Our target is UPF0102 protein DCS67_01635, from Eubacteriales Family XII. Incertae Sedis, in a stretch that may be just one domain of it: MGVNKRTVGLFYEKEAVQHLECLGYRLITQNYWTDSGEIDLVLIKDQTLYFVEVKYRSSDAFGSPRQAITYKKKINMKKSAMHYLKANHGDYQSFSISFMGITREANRLKFDFIENIFD
The binder we start from is a nanobody of 124 residues, numbered here straight along the chain: QVQLQESGGGLVQAGGSLKLSCTASGLTNKNANLGWFRQIARKKREFVASINLFIGYTNYLDSVKGRFIISRDDAKNTLYLQMNSLKPEDTAVYYCAAIKTNLLSVKAEKFEYWGQGTQVTVSS

Co-folded model of the target and the binder:
């Protein structure tokens, strides 16, 4: 029995959060919805906000993780981050729009985190 | 290397307007913030306005909100500050500043690159 795409995505988002928390990030919110789209994760580390897109791949056949994010998605992430920043006045010093790629190899998850995908 | 040069300062009557320009060369990465600061003689530089080049997030000093408008022209690599309804207390040297990060802070010590400044004098 296959699991639907939303359930699979939520699983990998949970895995991404656990991995990032081990690296010192703290989750603020997930699945932040705007009229321009959804931000999968919003985390903070060292007074920097991270707006993270999480993507699961069964293999690395599609090239670099940066190329997995369409131009339209990049634009929508910018707009959604702006929406968050305007709605949420916190003690933040900087921000980044980030990508977390997750692949499965030999029953293990491999994490590839890119802190600034527009660099 | 980042270089900033301001222009557009001058003498204006209270209630008048000025538009400052800052040409910014060497900012090839949009993960950057540009801002305007001002300084009255022998005082700390005061934040006026900032804009993030990546997503367009702006911030303003409360006393200039609604009177000043920060904007930019990417094709000309130029930052603007439209200053309306000017008051004598707006008299200062205005500085353009930049940093190569997506900054949310408005503190002057966080900005890395600075122009030479342009004088704005508002007479009563």
């Amino acid at each position: 029995m296959g699991v639907n795409k939303r359930t699979v995505g939520l699983f990998y988002e949970k895995e991404a959060v656990q991995h990032l928390e081990c690296l010192g990030y703290r989750l603020i919110t997930q699945n932040y919805w705007t009229d321009s789209g959804e931000i999968d994760l919003v985390l903070i580390k060292d007074q920097t906000l991270y707006f993270v897109e999480v993507k699961y791949r069964s293999s690395d056949a599609f090239g670099s993780p940066r190329q997995a994010i369409t131009y339209k998605k990049k634009i929508n992430m910018k707009k959604s981050a702006m929406h968050y920043l305007k709605a949420n006045h916190g003690d933040y010093q900087s921000f980044s729009i980030s990508f977390m790629g997750i692949t499965r190899e030999a029953n293990r998850l491999k994490f590839d985190f890119i802190e600034n995908i527009f660099d | 290397q980042v270089q900033l040069q301001e222009s557009g300062g001058g003498l204006v009557q209270a209630g008048g307007s000025l538009k400052l320009s800052c040409t910014a060369s060497g900012l090839t990465n949009k993960n950057a913030n540009l801002g305007w600061f001002r300084q009255i003689a022998r005082k700390k530089r005061e934040f006026v306005a900032s804009i993030n080049l990546f997503i367009g997030y702006t911030n303003y000093l409360d006393s200039v909100k609604g009177r000043f408008i920060i904007s930019r022209d990417d094709a000309k690599n130029t930052l603007y500050l439209q200053m309306n309804s000017l008051k004598p207390e707006d008299t200062a040297v205005y500085y353009c500043a930049a940093i190569k990060t997506n900054l949310l802070s408005v503190k002057a010590e966080k900005f890395e690159y600075w122009g030479q400044g342009t004088q704005v004098t508002v007479s009563s």

Every structure and every outcome I describe today comes from computation; nothing has been measured at the bench, so whether any of these designs really binds is unknown.

Let's look at the site. On the target, a helix carries Lys78, Met82, Leu85 and Lys86. Beside it are strand residues Ser94, Phe95 and Ile97, and loops that hold Tyr92, Gln93, Phe118 and Asp119. The nanobody meets this surface with all three of its binding loops. In CDR1, Asn29 hydrogen-bonds to the target's Asp119, and the side chain of Asn31 bonds to the backbone of Phe118. In CDR2, Asn52 sits against Phe95, Phe54 covers Lys78, Phe95, Ile97 and Phe118, Ile55 touches Lys78, Met82 and Phe95, and Tyr57 lies on Met82, Leu85 and Lys86. In CDR3, Leu104 nestles among Leu85, Tyr92, Gln93, Ser94 and Phe95, while the backbones of Asn102, Leu104 and Ser105 pair with the target's backbone at Phe95 and Gln93.

Each round makes one edit to the current lead. If the prediction improves, the edited design becomes the lead; if not, the lead stays. Try guessing as we go.

Round one puts glutamate in place of Asn102, in CDR3. The edit is disfavored by the calculation, and the lead stays. Asn102 rests on the target's Phe95 and shares a backbone hydrogen bond with it. With glutamate, the model settles on no reliable arrangement, so we can't read new contacts. A likely reason is that a negative charge sits poorly against an aromatic ring.

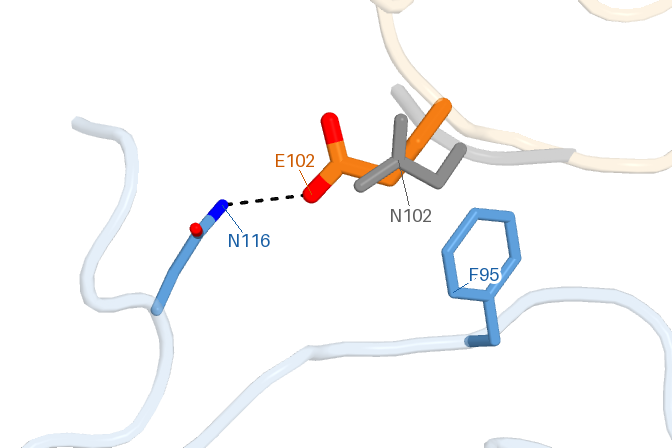
Glutamate in place of Asn102, with the old side chain in gray, the new one in orange, and the target's Phe95 and Asn116 in blue. Dashes in these pictures mark polar contacts in a single prediction; the discussion ignores those that don't recur across predictions.

Round two moves to CDR1, with aspartate in place of Asn29. Predicted affinity is lower, so this edit is dropped. Asn29 hydrogen-bonds to the target's Asp119, and aspartate would bring a second negative charge to that spot. Repulsion between the two is a reasonable inference, though the modelled pose is too uncertain to show it.

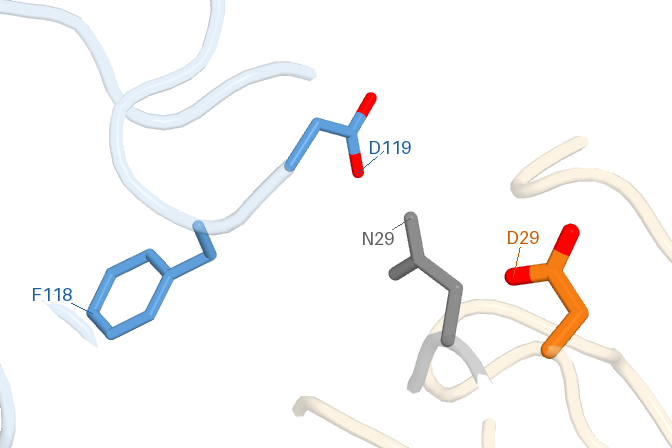
Aspartate in place of Asn29, near the target's Phe118 and Asp119.

Round three is glutamine in place of Leu103, in CDR3. We get a predicted loss, and the lead is unchanged. Leu103 only grazes the target's Gln93 and Ser94, so there is little contact to lose. The edited complex has no dependable pose either, and the contacts leave this result unexplained.

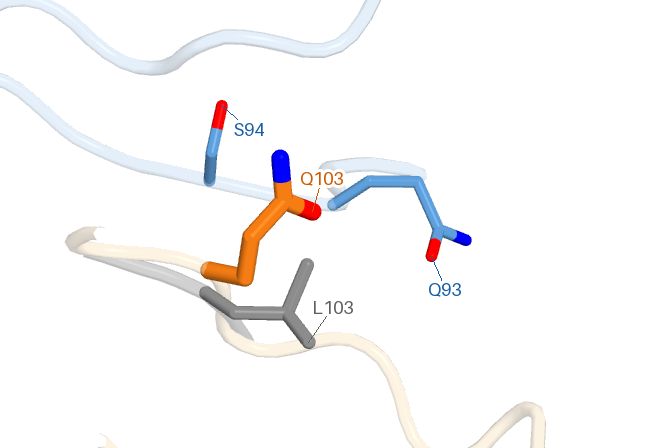
Glutamine in place of Leu103, beside the target's Gln93 and Ser94.

Round four stays in CDR3, further along the loop: asparagine in place of Lys110. The calculation disfavors this one too, and we keep the lead we had. Lys110 has only a glancing contact with the target's Gln93. The edit removes a positive charge, but with no trustworthy pose for asparagine, I can't tie the loss to anything at the interface.

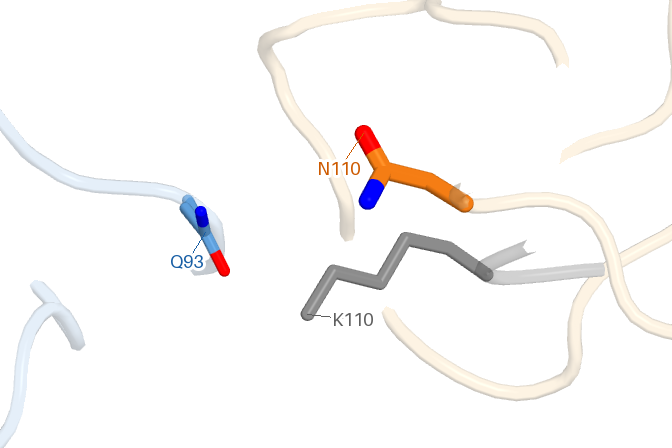
Asparagine in place of Lys110, near the target's Gln93.

Round five goes to the middle of CDR3, with lysine in place of Leu104. This edit is predicted to destabilize the complex, and it isn't carried forward. Leu104 is surrounded by the target's Leu85, Tyr92, Gln93, Ser94 and Phe95, and its backbone bonds with that of Gln93. Lysine's charge probably suits such a largely greasy neighborhood badly. The model finds no firm placement for it.

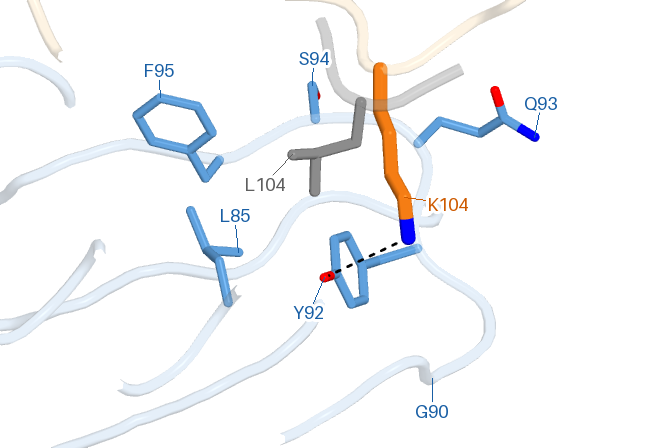
Lysine in place of Leu104, among the target's Leu85, Gly90, Tyr92, Gln93, Ser94 and Phe95.

Round six turns to CDR2 and puts valine in place of Phe54. Here the calculation strongly favors the edit, and the valine design becomes the current lead. Phe54 touches Lys78, Phe95, Ile97 and Phe118 on the target; valine keeps only Lys78 and Phe118. Elsewhere, the binder's Asn31 now also rests against Phe118. So the prediction improves while position 54 makes fewer contacts. Perhaps a smaller side chain fits more easily here, but the contacts alone don't prove it.

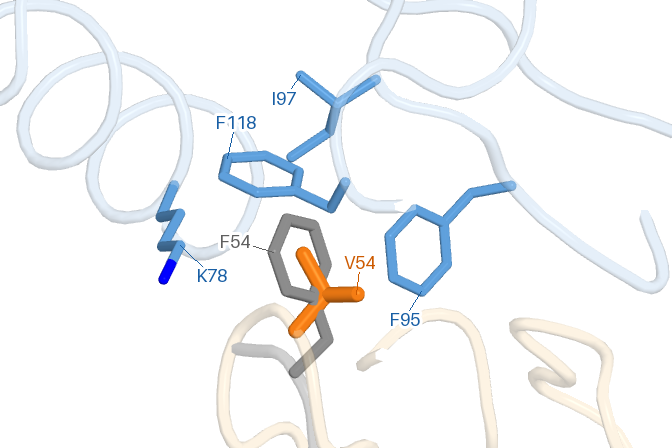
Valine in place of Phe54, with the target's Lys78, Phe95, Ile97 and Phe118.

Round seven returns to CDR3, now with aspartate in place of Leu104. It brings a large predicted loss, and the valine design remains the lead. The leucine's contacts with Leu85, Tyr92 and Phe95 are what is at stake, and a short, negatively charged side chain can't be expected to replace them. Once more, no pose emerges that we could trust.

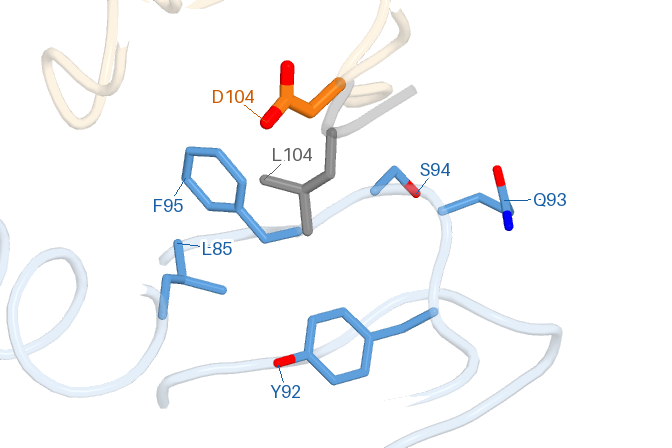
Aspartate in place of Leu104, laid onto the earlier design's pose, with the target's Leu85, Tyr92, Gln93, Ser94 and Phe95.

Round eight tries proline in place of Leu104. Predicted affinity is far lower, and the lead holds. Proline is nonpolar, so charge can't be the complaint this time. It is also rigid, which may disturb a stretch whose backbone bonds with the target's Gln93. That stays an inference, since the modelled complex is unsettled.

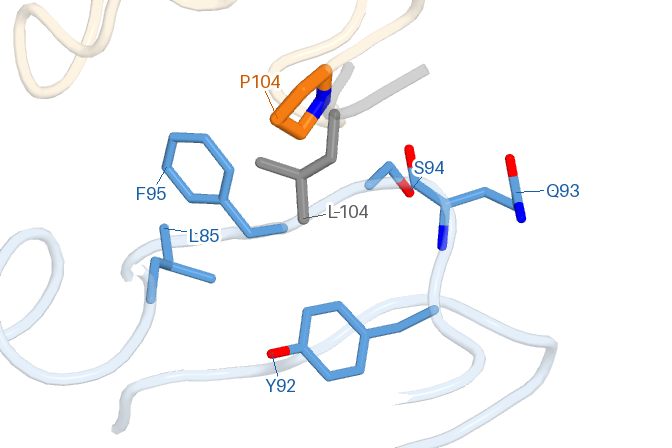
Proline in place of Leu104, laid onto the earlier design's pose, with the target's Leu85, Tyr92, Gln93, Ser94 and Phe95.

Round nine brings back glutamine in place of Leu103, this time with Val54 in the background. The calculation disfavors it heavily, and the lead doesn't change. Now the pose can be read: glutamine brushes the same Gln93 and Ser94 that leucine did, and the binder's Tyr57 even picks up contact with the target's Lys86. Nothing in those contacts accounts for so large a drop.

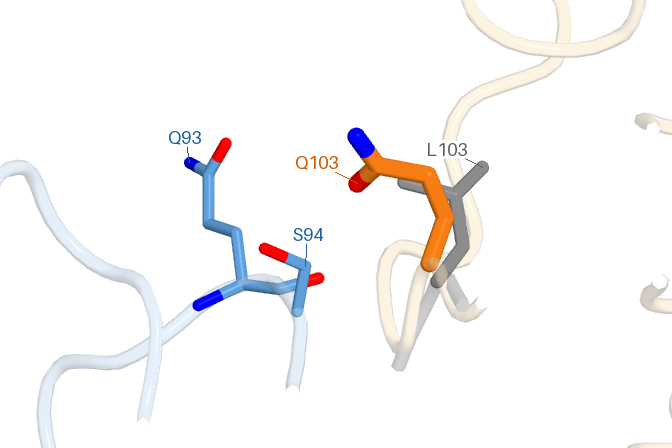
Glutamine in place of Leu103 in the valine-54 design, beside the target's Gln93 and Ser94.

Round ten puts glutamate in place of Lys100, in CDR3. This is a predicted gain, a plain one, and the glutamate is carried forward. Yet neither the old lysine nor the new glutamate holds any steady contact with the target. Val54 loses its touch on Lys78, and Ile55 loses Met82. The edit reverses a charge, but the contacts don't tell us why that helps.

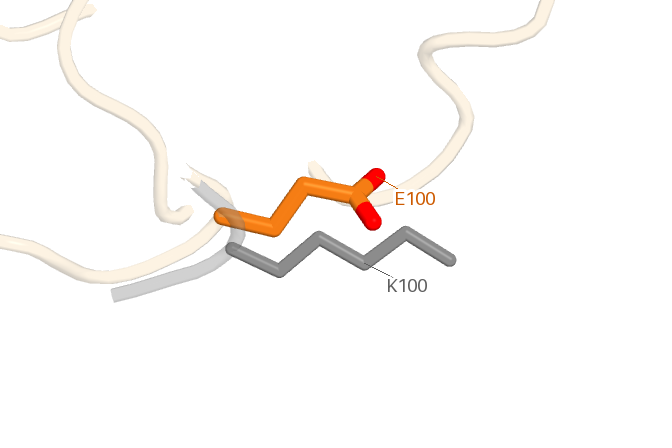
Glutamate in place of Lys100, with no target residue close enough to be drawn.

Round eleven is glycine in place of Asn102. The complex is predicted to be strongly destabilized, so Asn102 stays in the lead. In this lead, the asparagine has its backbone bond with Phe95, a side-chain hydrogen bond to that residue's backbone, and contact with Phe95 itself. Glycine keeps only the backbone bond. Val54 and Ile55 regain Lys78 and Met82, which evidently doesn't compensate. The missing side chain is the likely culprit.

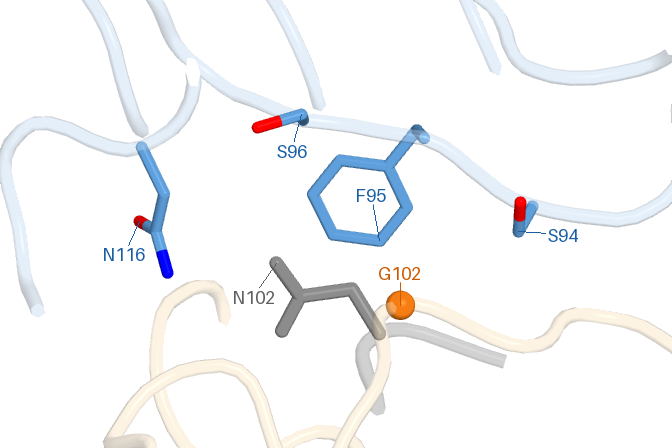
Glycine in place of Asn102, with the target's Ser94, Phe95, Ser96 and Asn116.

Round twelve goes back to CDR2, with leucine in place of Val54. The edit is strongly favored by the calculation and gives us a new current lead. Valine here touches only the target's Phe118; leucine reaches both Phe118 and Lys78, and Ile55 recovers Met82. There are costs: Asn102 gives up its side-chain bond to the backbone of Phe95, and Leu104 loses contact with Gln93. Leucine's extra length over valine plausibly explains the renewed contact with Lys78.

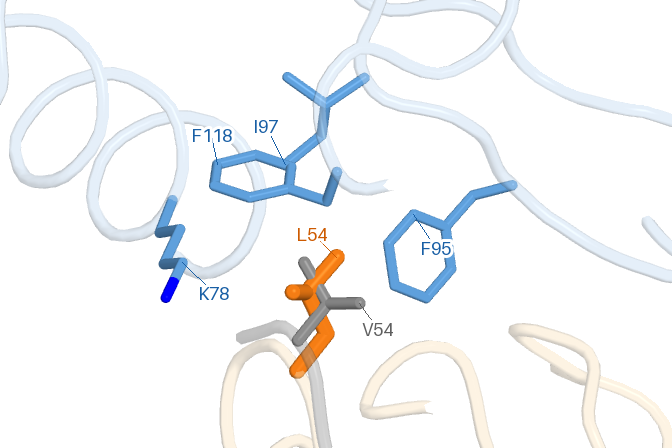
Leucine in place of Val54, with the target's Lys78, Phe95, Ile97 and Phe118.

Round thirteen puts phenylalanine in place of Leu104. Predicted affinity falls a long way, and the leucine-54 design stays in front. Phenylalanine still covers Leu85, Tyr92, Ser94 and Phe95, and adds Gln93. What disappears is the backbone pairing: positions 104 and 105 with Gln93, and Asn102 with Phe95. Asn31 also trades its bond to the backbone of Phe118 for one to Phe95. The bulkier ring may be pushing the loop out of register with the strand.

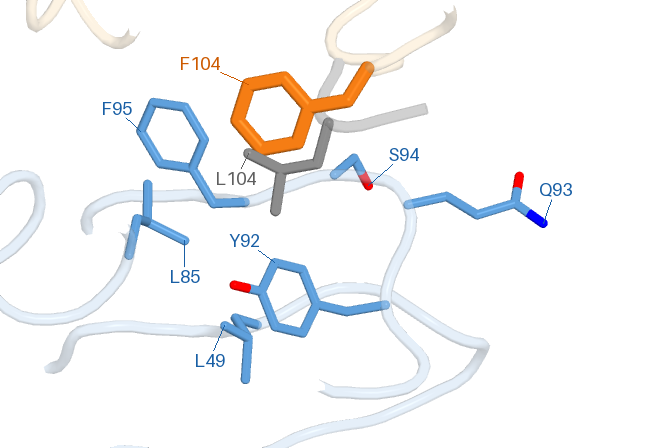
Phenylalanine in place of Leu104, with the target's Leu49, Leu85, Tyr92, Gln93, Ser94 and Phe95.

Round fourteen offers histidine in place of Leu104. It is a large predicted loss, and the edit goes no further. Histidine keeps only Tyr92, giving up Leu85, Ser94, Phe95 and the backbone bond with Gln93. Asn102 loses its backbone bond too. Asn31 lets go of Asn116 and the backbone of Phe118 and turns to Phe95, which Leu54 now touches as well. A more polar ring seems a poor stand-in for leucine here.

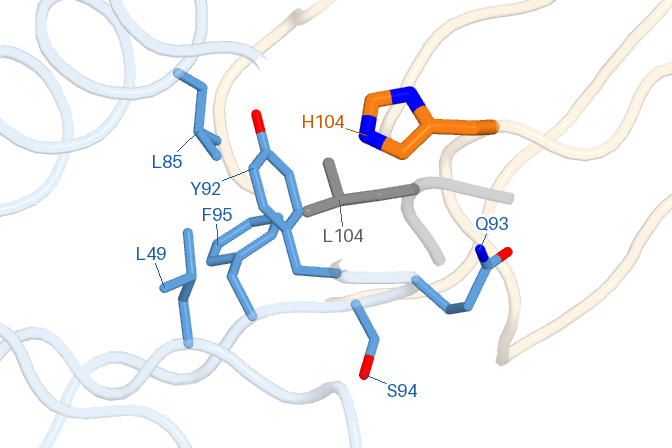
Histidine in place of Leu104, with the target's Leu49, Leu85, Tyr92, Gln93, Ser94 and Phe95.

Round fifteen sets arginine in place of Leu103. The calculation comes down firmly against it, and the lead is kept. Arginine merely skims Gln93 and Ser94, just as leucine does. The changes lie elsewhere: Asn31 loses its bonds to Asn116 and to the backbone of Phe118, and Leu104 loses Tyr92. Those losses fit the poorer prediction, but how position 103 causes them isn't clear.

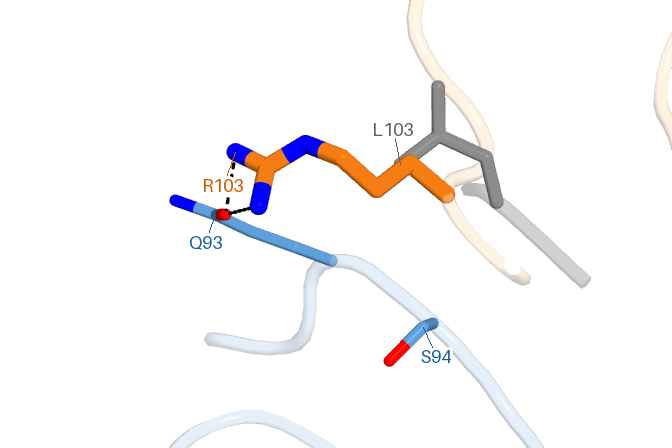
Arginine in place of Leu103, beside the target's Gln93 and Ser94.

Round sixteen repeats glycine in place of Asn102, now alongside Leu54. Again the edit is predicted to destabilize the complex badly, and asparagine remains. Glycine holds the backbone bond with Phe95 but drops the side-chain contact. Leu104 regains Gln93, while Asn31 leaves Asn116 and the backbone of Phe118 for Phe95. As before, the lack of a side chain is the simplest inference.

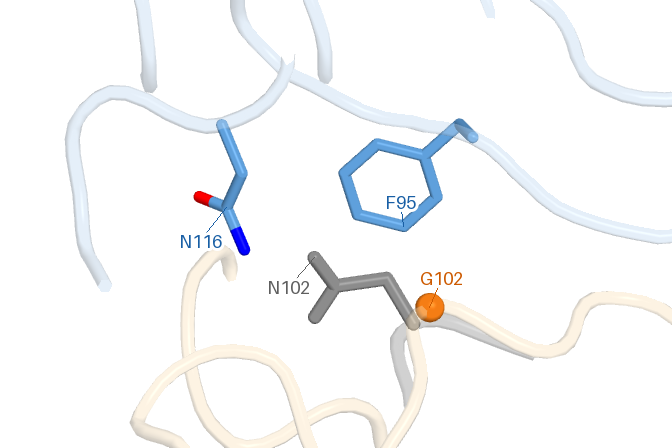
Glycine in place of Asn102 in the leucine-54 design, with the target's Phe95 and Asn116.

Round seventeen places glutamine in place of Leu104. The predicted loss is large, and the lead survives unchanged. Glutamine is similar in size to leucine but polar, which probably suits Leu85, Tyr92 and Phe95 less well. Its modelled position is too uncertain to say more.

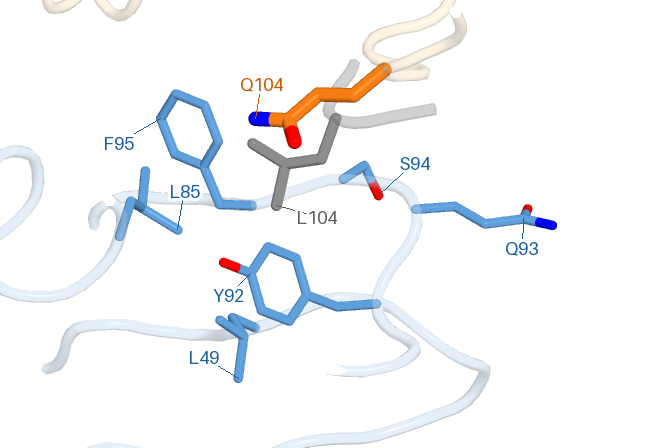
Glutamine in place of Leu104, with the target's Leu49, Leu85, Tyr92, Gln93, Ser94 and Phe95.

That was the last round, so the lead from round twelve is the best design overall. It differs from the start by leucine in place of Phe54 and glutamate in place of Lys100, and its predicted affinity is far higher than the starting design's: QVQLQESGGGLVQAGGSLKLSCTASGLTNKNANLGWFRQIARKKREFVASINLLIGYTNYLDSVKGRFIISRDDAKNTLYLQMNSLKPEDTAVYYCAAIETNLLSVKAEKFEYWGQGTQVTVSS

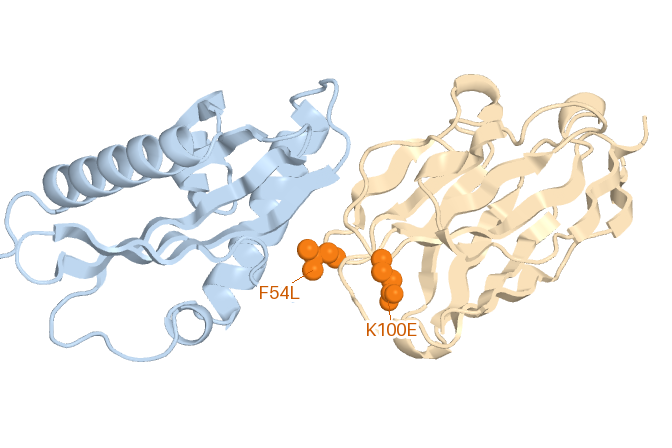
The whole final complex, with the target in pale blue, the binder in pale orange, and the side chains that differ from the start, Leu54 and Glu100, as orange spheres.

So what does this target want from a binder? The predictions favor leucine at position 104, set among Leu85, Tyr92, Ser94 and Phe95, with its backbone bonded to Gln93. Charged, polar, rigid and aromatic replacements all fare worse, so avoid them there. Position 102 wants a side chain that is uncharged but present: asparagine beats both glutamate and glycine.

At position 54, the predictions favor a midsized aliphatic side chain against Lys78 and Phe118. Valine improves on phenylalanine, and leucine improves on valine, though that second step was seen only with Glu100 in place. More contact isn't automatically better, as phenylalanine shows. Glutamate at position 100 is favored over lysine, for reasons the contacts don't reveal, and it was tested only beside Val54.

Keep Leu103, where glutamine and arginine both lose, and keep Lys110 rather than asparagine; neither preference is explained by direct contact. Near Asp119, avoid adding negative charge at position 29. Finally, Asn31, Asn52, Ile55, Tyr57 and Ser105 complete the predicted interface. None was edited, so their contacts are a reason for care, not proof that they are the best choices.